Minibinder designs against the sliding clamp

A lysine in one of the sliding clamp's loops stood out at this site, because the starting binder met it in two ways, with an aromatic side chain and with a hydrogen bond between backbones. That binder was a helical protein of 69 residues. All structures and outcomes described here came from computation, and none was checked by experiment.

Target sequence: MQLSNDTRDVLKNFSSINQNLLVKSGNVINTMSAMKNIVAKATIPDTFDNEFAIYDLNEFLSAMSLFKSPTLDFGEQSVRLNEEGGGSSLKYFFSDPSVVTTPKTEITMPSVDVEFTFTQDTFNAISKASAVLGVPDVVLKGTAGGDIQLTVTDRKNETSNDFSIKVGDNSPTDFTYFFKVENLKLLGGDYKVQVSSKGISHFSHVNKSVEYFIALEQA

Starting binder: QSEEEEEEEERYEELYERFREQIERKLEKEGLSEEEREERRERLEMSFGRYLIAYLAGDEDVLERIFEQ

Computed backbone of the complex, before any changes:
Amino acid sequence: MQLSNDTRDVLKNFSSINQNLLVKSGNVINTMSAMKNIVAKATIPDTFDNEFAIYDLNEFLSAMSLFKSPTLDFGEQSVRLNEEGGGSSLKYFFSDPSVVTTPKTEITMPSVDVEFTFTQDTFNAISKASAVLGVPDVVLKGTAGGDIQLTVTDRKNETSNDFSIKVGDNSPTDFTYFFKVENLKLLGGDYKVQVSSKGISHFSHVNKSVEYFIALEQA
Amino acid sequence: QSEEEEEEEERYEELYERFREQIERKLEKEGLSEEEREERRERLEMSFGRYLIAYLAGDEDVLERIFEQ
């Protein structure tokens, strides 16, 4: 089989969440961060016939990058990468599934208290501001009837420089929720975001079947 | 409400009650004023999302560790 670009993009994104990956038979990929504060799920255009585990997903993706158009021939304990049209070949061995952290059940939102759109442009602005200002925190804040804003700052330093961007209006309540910039490990694109006062957020990609659950930071 | 939605709601209510019991046990040990206790309870309740993710991932002992930091 050959992996689509969409599947390869998902695998690359999920490698930023966890280097370990358990791929089950079918067309759904799940992953979870080692700290168990991020869960991601994607429905991909490719279908795997078998289950396999990858210990180092960056290593696997790097192995694939040796080829212009790799074909994957799955065996019981390994996958063989071949150059389409012949020439090059690589045998990549699977990991023991028991060493891979993976979500056991599906997660749903316990409540939806705030909802807004998180665009690619907003994410790029926040990421750039975080890097320029050297600050790690994202504050999602609204006042009832007012704007919903994201502010990039250092919560441990009241005099830190900050950057704010509007992401919504007509806030339903007064609220303040916290994220770390480093935990926003999202595939590129626009997202519908839902936040629960119970300390969890959900990011649903607008154009692709990709979603993330991210635990909020403590106040 | 679908049958699936009702089952998930019951599961979350059970998990939330167990989580609240741990919050109250922690607060009992800290000896705070009533105002301090209420403020701390609100902050601790924000950790339910981390508990939910970890528990559903199979970490059944997460309640014992979630408030150690």
């Amino acid at each position: 089989m050959q992996l689509s670009n969409d599947t390869r993009d998902v695998l690359k994104n999920f490698s930023s969440i966890n280097q370990n990956l358990l791929v089950k038979s079918g067309n759904v990929i799940n992953t979870m961060s080692a700290m168990k504060n991020i869960v991601a799920k994607a429905t991909i255009p490719d279908t795997f016939d078998n289950e396999f585990a990858i210990y180092d997903l960056n290593e696997f993706l790097s192995a694939m990058s040796l080829f212009k158009s790799p074909t994957l021939d799955f065996g019981e304990q390994s996958v063989r990468l071949n150059e389409e049209g012949g020439g090059s070949s690589l045998k990549y061995f699977f990991s023991d599934p028991s060493v891979v952290t993976t979500p056991k059940t599906e997660i749903t939102m316990p409540s939806v208290d705030v909802e807004f759109t998180f665009t690619q442009d907003t994410f790029n602005a926040i990421s750039k501001a975080s890097a320029v200002l050297g600050v790690p925190d994202v504050v999602l804040k609204g006042t009832a009837g007012g704007d919903i804003q994201l502010t990039v700052t250092d919560r441990k330093n009241e005099t830190s420089n900050d950057f704010s961007i509007k992401v919504g209006d007509n806030s339903p309540t007064d609220f303040t929720y916290f994220f770390k910039v480093e935990n926003l490990k999202l595939l590129g694109g626009d997202y519908k975001v839902q936040v629960s006062s119970k300390g969890i957020s959900h990011f649903s990609h607008v154009n692709k079947s990709v979603e993330y659950f991210i635990a909020l930071e403590q106040a | 409400q679908s049958e699936e939605e009702e089952e998930e709601e019951e599961r979350y209510e059970e998990l939330y009650e167990r989580f609240r019991e741990q919050i109250e046990r922690k607060l009992e040990k800290e000896g705070l004023s009533e105002e301090e206790r209420e403020e701390r309870r609100e902050r601790l309740e924000m950790s339910f999302g981390r508990y939910l993710i970890a528990y559903l991932a199979g970490d059944e002992d997460v309640l014992e560790r979630i408030f150690e930091q």

The binder's second helix made most of the initial contacts. Its F48 and G49 met that lysine, the clamp's K198, while its I53 lay against the clamp's K36, N37 and I200. The first helix reached the target loop carrying T105, T108 and P110. Every swap was made in the binder, and each candidate was compared with its parent, the best design up to that point.

Candidate 1. E21R changed a first-helix residue with no lasting target contact, and A54Q changed a second-helix residue resting against the clamp's K36. The modelled interaction got stronger, and both swaps were kept. R21 stayed clear of the target, Q54 still met K36, and the binder's I53 gained contact with the clamp's V39. Glutamine may have offered the lysine more surface than alanine did, but neither swap was tried alone.

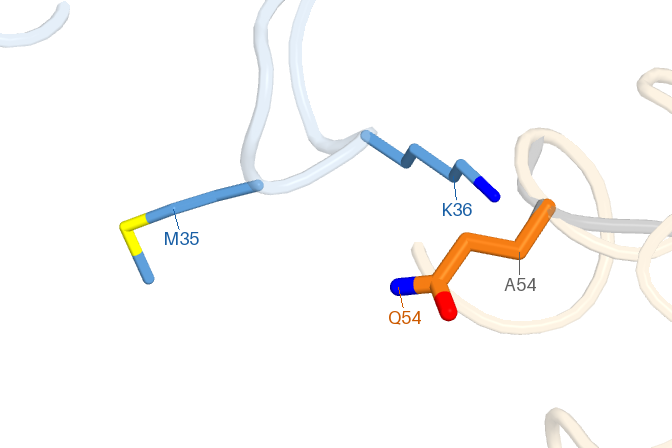
A54Q is shown with the clamp's M35 and K36, with the old side chain in gray, the new one in orange and target residues in blue. Only one of the repeated predictions is pictured each time, with dashes for its possible hydrogen bonds; the text goes by what most predictions agree on, which may be fewer bonds.

Candidate 2. F48M put a flexible chain in place of the second-helix ring that lay against the clamp's P110 and K198. The predicted effect was negative, and the parent stayed. The model could not place this binder reliably. A flat ring suits both a proline and the hydrocarbon stretch of a lysine, and methionine may have been a less secure fit.

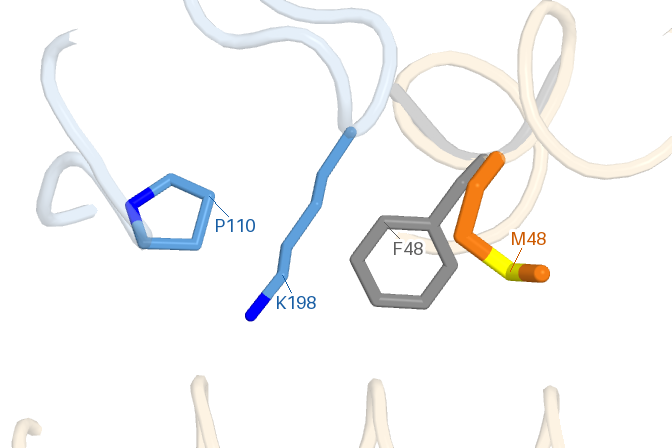
F48M is shown beside the clamp's P110 and K198.

Candidate 3. F48V replaced the same ring, in contact with the target's P110 and K198, with a short, branched side chain. This candidate was far less likely to bind, by the model, and was dropped. No trustworthy pose emerged. Valine probably lacked the reach to cover both target residues, and it also favors a helix less.

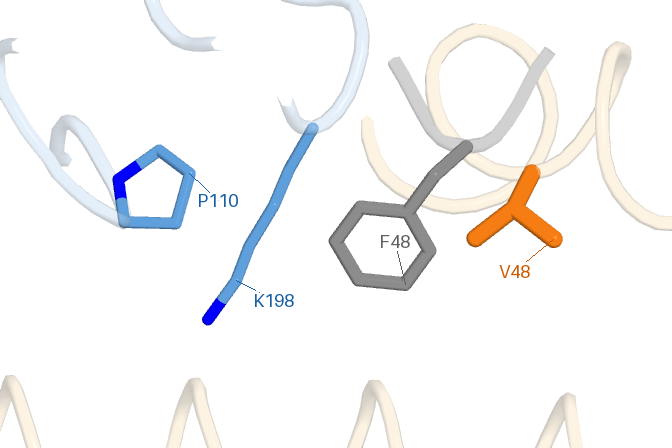
F48V is shown with the target's P110 and K198.

Candidate 4. E45D shortened an acidic second-helix residue that only grazed the clamp's K198. The modelled interaction weakened, so the swap was discarded. D45 still grazed K198, but the binder's R43 and R50 lost their respective contacts with the clamp's A219 and A215. Aspartate is a poorer helix former than glutamate and may have unsettled this stretch.

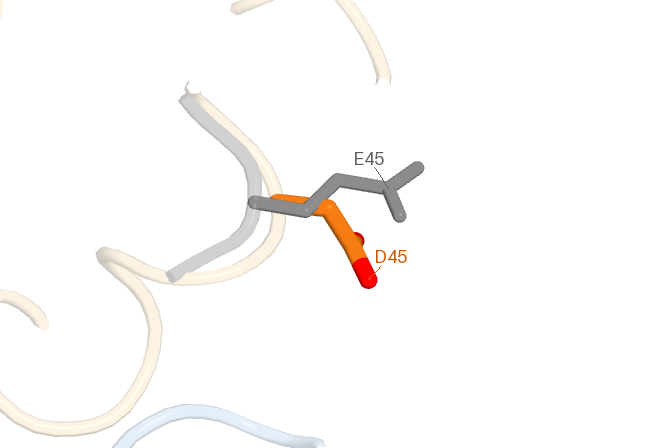
E45D is shown with no target residue near enough to be drawn.

Candidate 5. E8L removed a first-helix glutamate that both touched and hydrogen-bonded to the clamp's T108. Predicted binding was essentially unchanged, and the parent was retained. L8 still lay against T108 without the hydrogen bond, and the binder's I53 lost contact with the clamp's I107. The bond apparently contributed little that a nonpolar contact could not replace.

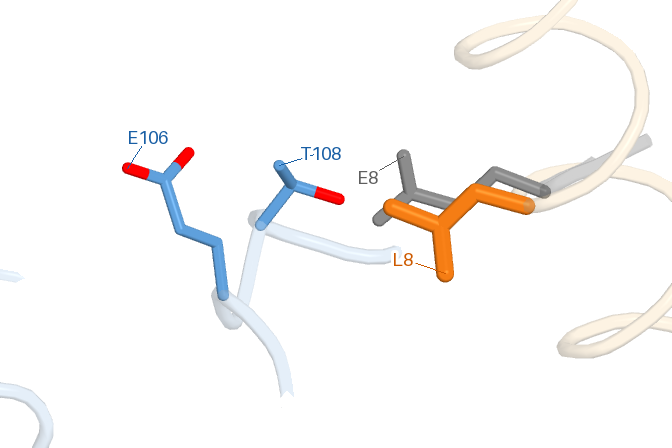
E8L is shown near the clamp's E106 and T108.

Candidate 6. L56A trimmed a second-helix leucine that only brushed the target loop from K104 to I107. The predicted effect was positive, and this candidate became the parent. The backbone of A56 formed hydrogen bonds with the backbones of the clamp's K104 and T105, and the residue settled against I107. The smaller side chain probably let the main chains approach each other. The gain came despite the loss of the binder's E8 contacts with the target's T108 and its R43 contact with A219.

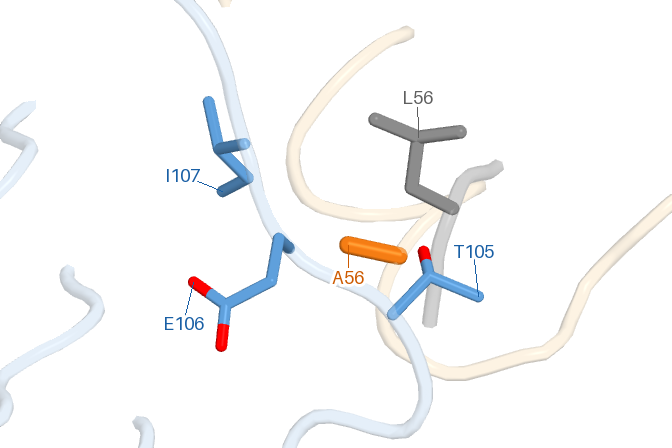
L56A is shown against the clamp's T105, E106 and I107.

Candidate 7. Y16S, F48R and R50H were made together. The binder's Y16, on the first helix, had touched the clamp's K198, while F48 had met P110 and K198, and R50 had met Q218. By the model, binding became less likely, and none of the swaps was kept. S16 had no lasting target contact, H50 touched the clamp's A215, and the binder's M46 came away from the target's Y177. R48 kept both of the ring's partners but brought a positive charge close to K198. Repulsion and the loss of two rings around that lysine were plausible causes, though they could not be separated.

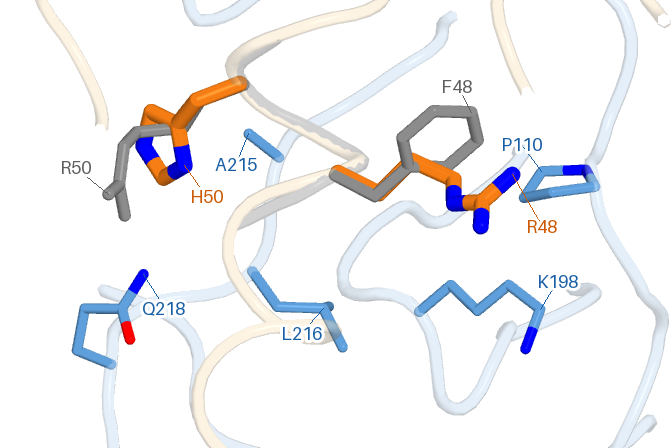
F48R and R50H are shown with the target's P110, K198, A215, L216 and Q218.

Candidate 8. I53Y enlarged a second-helix residue surrounded by the clamp's K36, N37, V39, I200 and A215. The modelled interaction became much weaker, and the parent stood. The model found no dependable placement for the binder. A long, rigid ring with a polar tip was probably too much for a space that suited compact isoleucine.

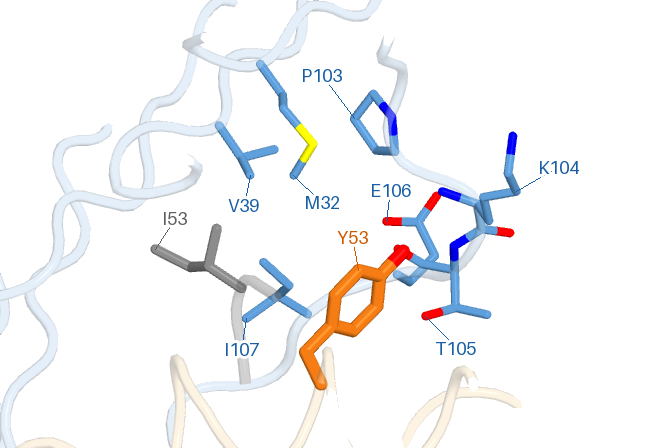
I53Y is overlaid on the parent's pose, with the clamp's M32, V39 and P103 through I107.

Candidate 9. S47R lengthened a second-helix serine that made only glancing contact with the clamp's K198 and Q218. The model rated this candidate more likely to bind, and it was carried forward. R47 hydrogen-bonded to Q218, and the binder's D59 regained the salt bridge to the clamp's K36 that it had in the starting design. Arginine's reach and its hydrogen-bond donors may have suited the target's glutamine.

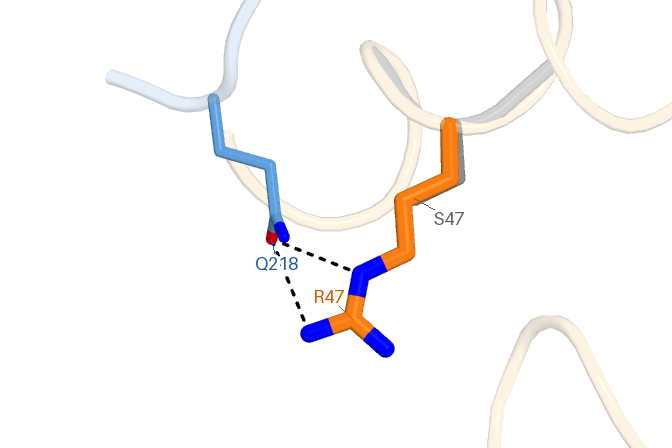
S47R is shown with the clamp's Q218.

Candidate 10. F48M was paired with Y55F on the second helix. F48 had rested on the clamp's P110 and K198, and Y55 had skimmed T105. The predicted effect was neutral, and neither swap was adopted. M48 held both contacts, and F55 still skimmed T105. The binder's E45 gained contact with K198, while its D59 lost the clamp's K36, salt bridge included. Methionine could evidently occupy position 48 in this setting, but the contacts did not reveal whether Y55F had compensated for it.

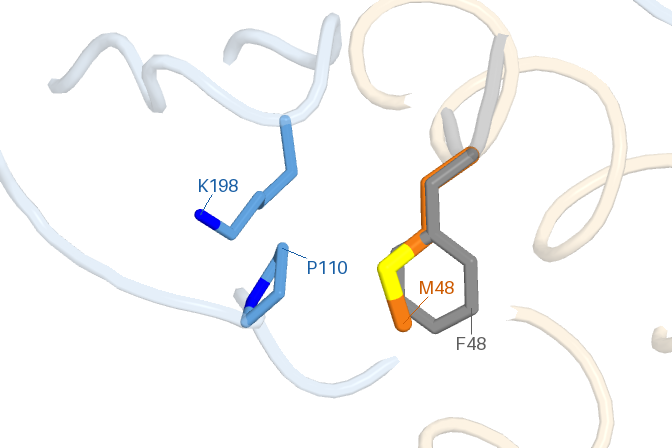
F48M is shown next to the target's P110 and K198.

Candidate 11. I53H placed a polar ring where isoleucine had touched the clamp's K36, N37, V39, I107, I200 and A215. The predicted effect was strongly negative, and isoleucine stayed. The binder's position could not be modelled with confidence. Histidine is smaller than tyrosine, so the two results suggested that a flat, polar side chain fitted this largely nonpolar space poorly, apart from any question of bulk.

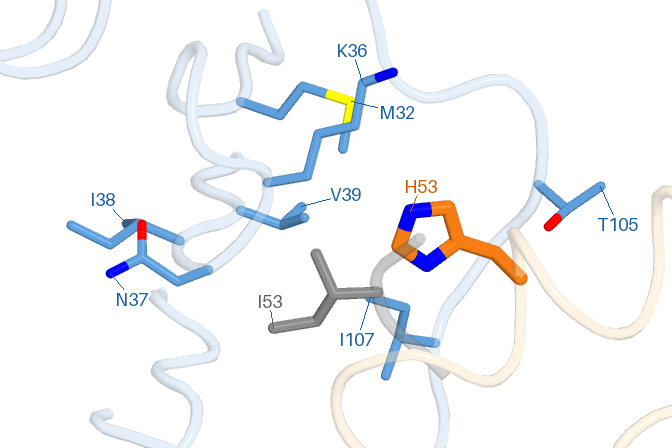
I53H is overlaid on the parent's pose, with the clamp's M32, K36, N37, I38, V39, T105 and I107.

Candidate 12. G49P replaced the second-helix glycine whose backbone hydrogen-bonded to that of the clamp's K198. Binding became far less likely in the model, and the swap was rejected. No reliable complex was predicted. Proline has no backbone NH to donate, adds bulk and can distort a helix, any of which could have spoiled this close approach.

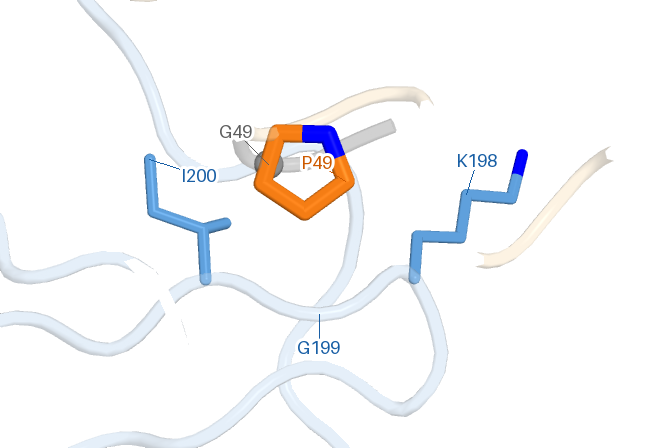
G49P is shown beside the clamp's K198, G199 and I200.

Candidate 13. A56V added branching to the alanine that touched the clamp's I107 and made backbone hydrogen bonds with K104 and T105. The modelled interaction held about level, so the parent remained. V56 kept the I107 contact and the K104 bond but lost the bond to T105. The binder's L52 and I53 also lost touch with the target's P110 and I107, respectively. There seemed to be room for valine, but no advantage in it.

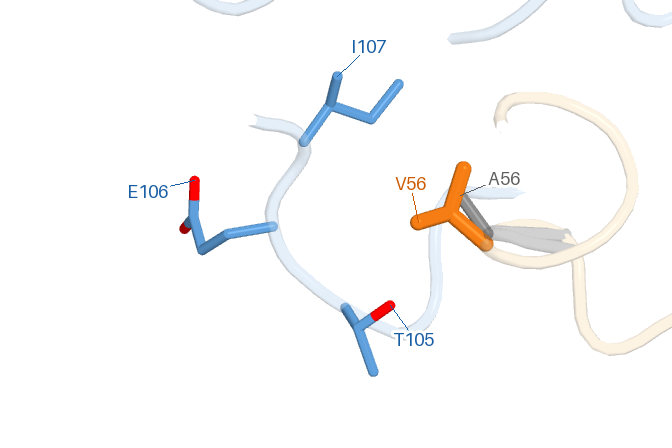
A56V is shown with the target's T105, E106 and I107.

Candidate 14. Y12W, R43E and A56S were introduced together. On the first helix, Y12 had touched the clamp's I107 and T108 and hydrogen-bonded to the backbone at E106 and T108. R43 had no persistent target contact, and A56 had met I107 and the backbone of K104 and T105. The predicted interaction strengthened, and all three swaps entered the parent. W12 lay against the clamp's T108 and P110 without tyrosine's hydrogen bonds, E43 stayed off the target, and S56 kept alanine's contacts. The broader ring may have covered the loop better, but no single swap could be credited.

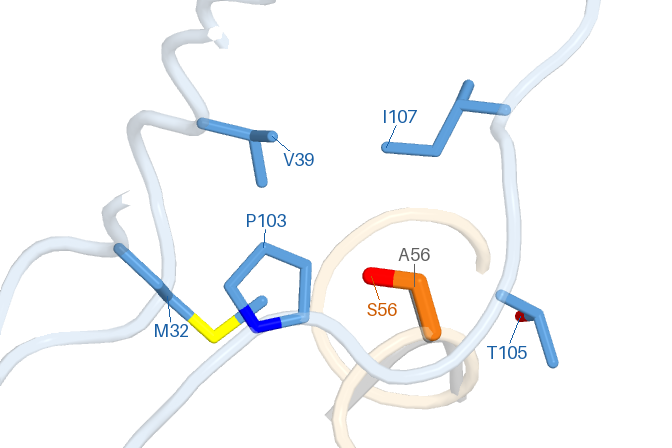
A56S is shown among the clamp's M32, V39, P103, T105 and I107.

Candidate 15. F48M was made alone in the updated parent, where F48 still met the clamp's P110 and K198. The modelled interaction got weaker, and phenylalanine was retained. M48 kept both contacts and added a backbone hydrogen bond with K198. However, the binder's W12 shifted from the clamp's P110 toward E106 and I107, and its Y16 left K198 to hydrogen-bond with the backbone of T108. The ring at position 48 may have helped hold these first-helix rings in place.

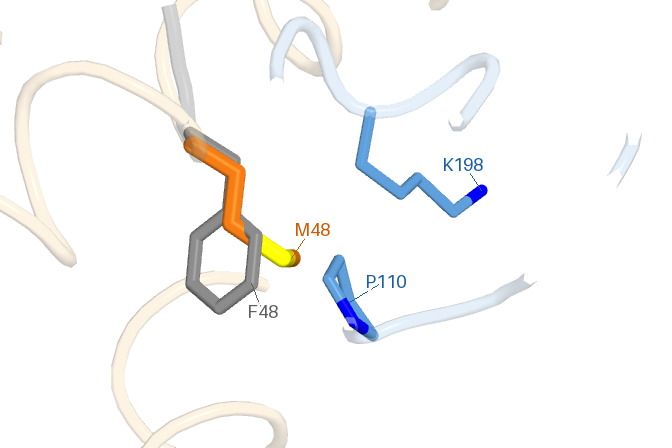
F48M is shown alongside the clamp's P110 and K198.

Candidate 16. R11N, F48P and A57S were combined. The binder's R11 had just reached the clamp's T105, and F48 had covered P110 and K198. A57, late in the second helix, had touched the target's M32 and K36 and hydrogen-bonded through its backbone to K104. The predicted effect was heavily negative, and all three were dropped. The model gave no convincing pose. Proline was the likeliest culprit, given the earlier results at position 48, though the other swaps could have contributed.

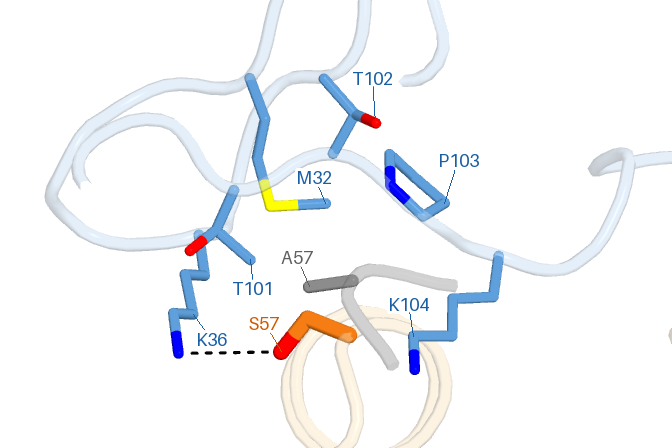
A57S is shown with the clamp's M32, K36 and T101 through K104.

Candidate 17. R47V, Q54K and S56R all altered the second helix. R47 by then only brushed the clamp's Q218, Q54 rested against K36, and S56 met I107 and the backbone of K104 and T105. By the model, this candidate was much less likely to bind, and the parent was unchanged. Its placement was too uncertain to yield contacts. Arginine may have crowded the loop at position 56, and the new lysine may have repelled the clamp's K36, but neither effect was isolated.

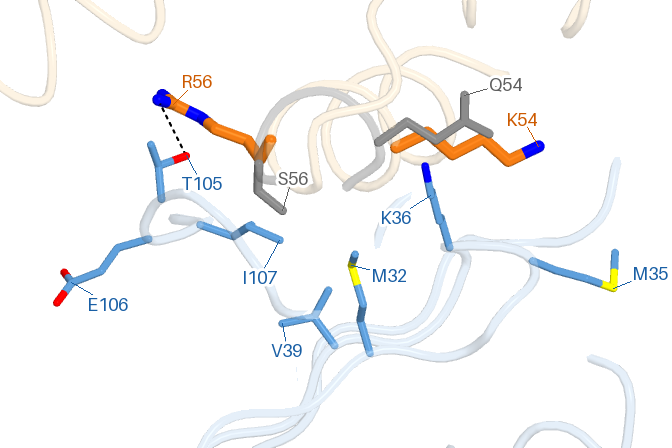
S56R and Q54K are shown with the target's M32, M35, K36, V39, T105, E106 and I107.

Candidate 18. L52M exchanged a second-helix leucine touching the clamp's P110 for a longer, unbranched side chain. The modelled interaction grew stronger, and the swap was kept. M52 retained P110 and also reached the clamp's I200, probably filling the nonpolar space between them more fully. The binder's E9 gained contact with the target's T108, while its W12 traded P110 for I107 and a hydrogen bond to the backbone of E106.

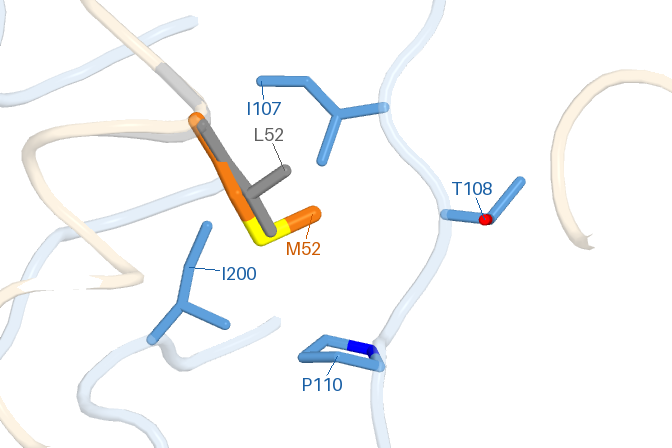
L52M is shown with the clamp's I107, T108, P110 and I200.

Candidate 18 was the best design overall. It carried Y12W, E21R, R43E, S47R, L52M, A54Q and L56S, had a confidently modelled interface, and was predicted to be far more likely to bind than the starting design.

Final binder: QSEEEEEEEERWEELYERFRRQIERKLEKEGLSEEEREERREELEMRFGRYMIQYSAGDEDVLERIFEQ

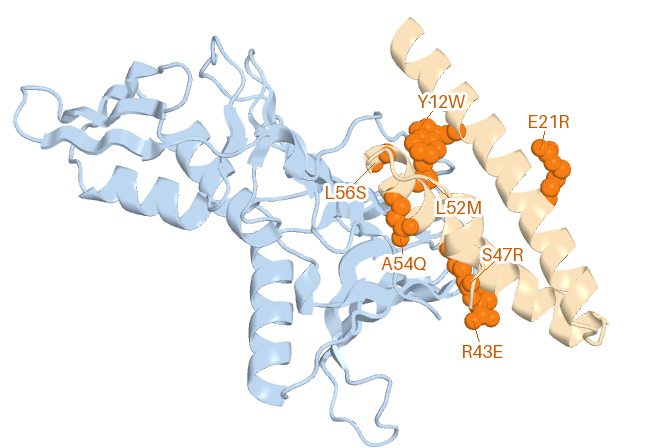
The final complex is shown with the target in pale blue, the binder in pale orange and the side chains that differ from the start as orange spheres.

The predictions favored a nonpolar core on the binder's second helix: phenylalanine at 48 against the clamp's P110 and K198, methionine at 52 spanning P110 and I200, and isoleucine at 53 among K36, N37, V39, I200 and A215. Close backbone contacts flanked that core, with glycine at 49 meeting the target's K198 and a small residue at 56, such as alanine or serine, meeting K104 and T105. The binder's A57 sat against the target's M32 and K36, and its M46, never varied, covered Y177, S197, G199 and L216.

Around the edge, the favored design had first-helix rings at 12 and 16 against the clamp's I107, T108 and K198, glutamine at 54 and aspartate at 59 beside K36, and arginine at 47, although that residue's hydrogen bond did not persist. The predictions argued against polar rings at 53, proline at 49, aspartate at 45 and giving up the ring at 48. Less certainly, because those swaps came in groups, they also disfavored a long side chain at 56 and positive charges facing the clamp's K36 or K198.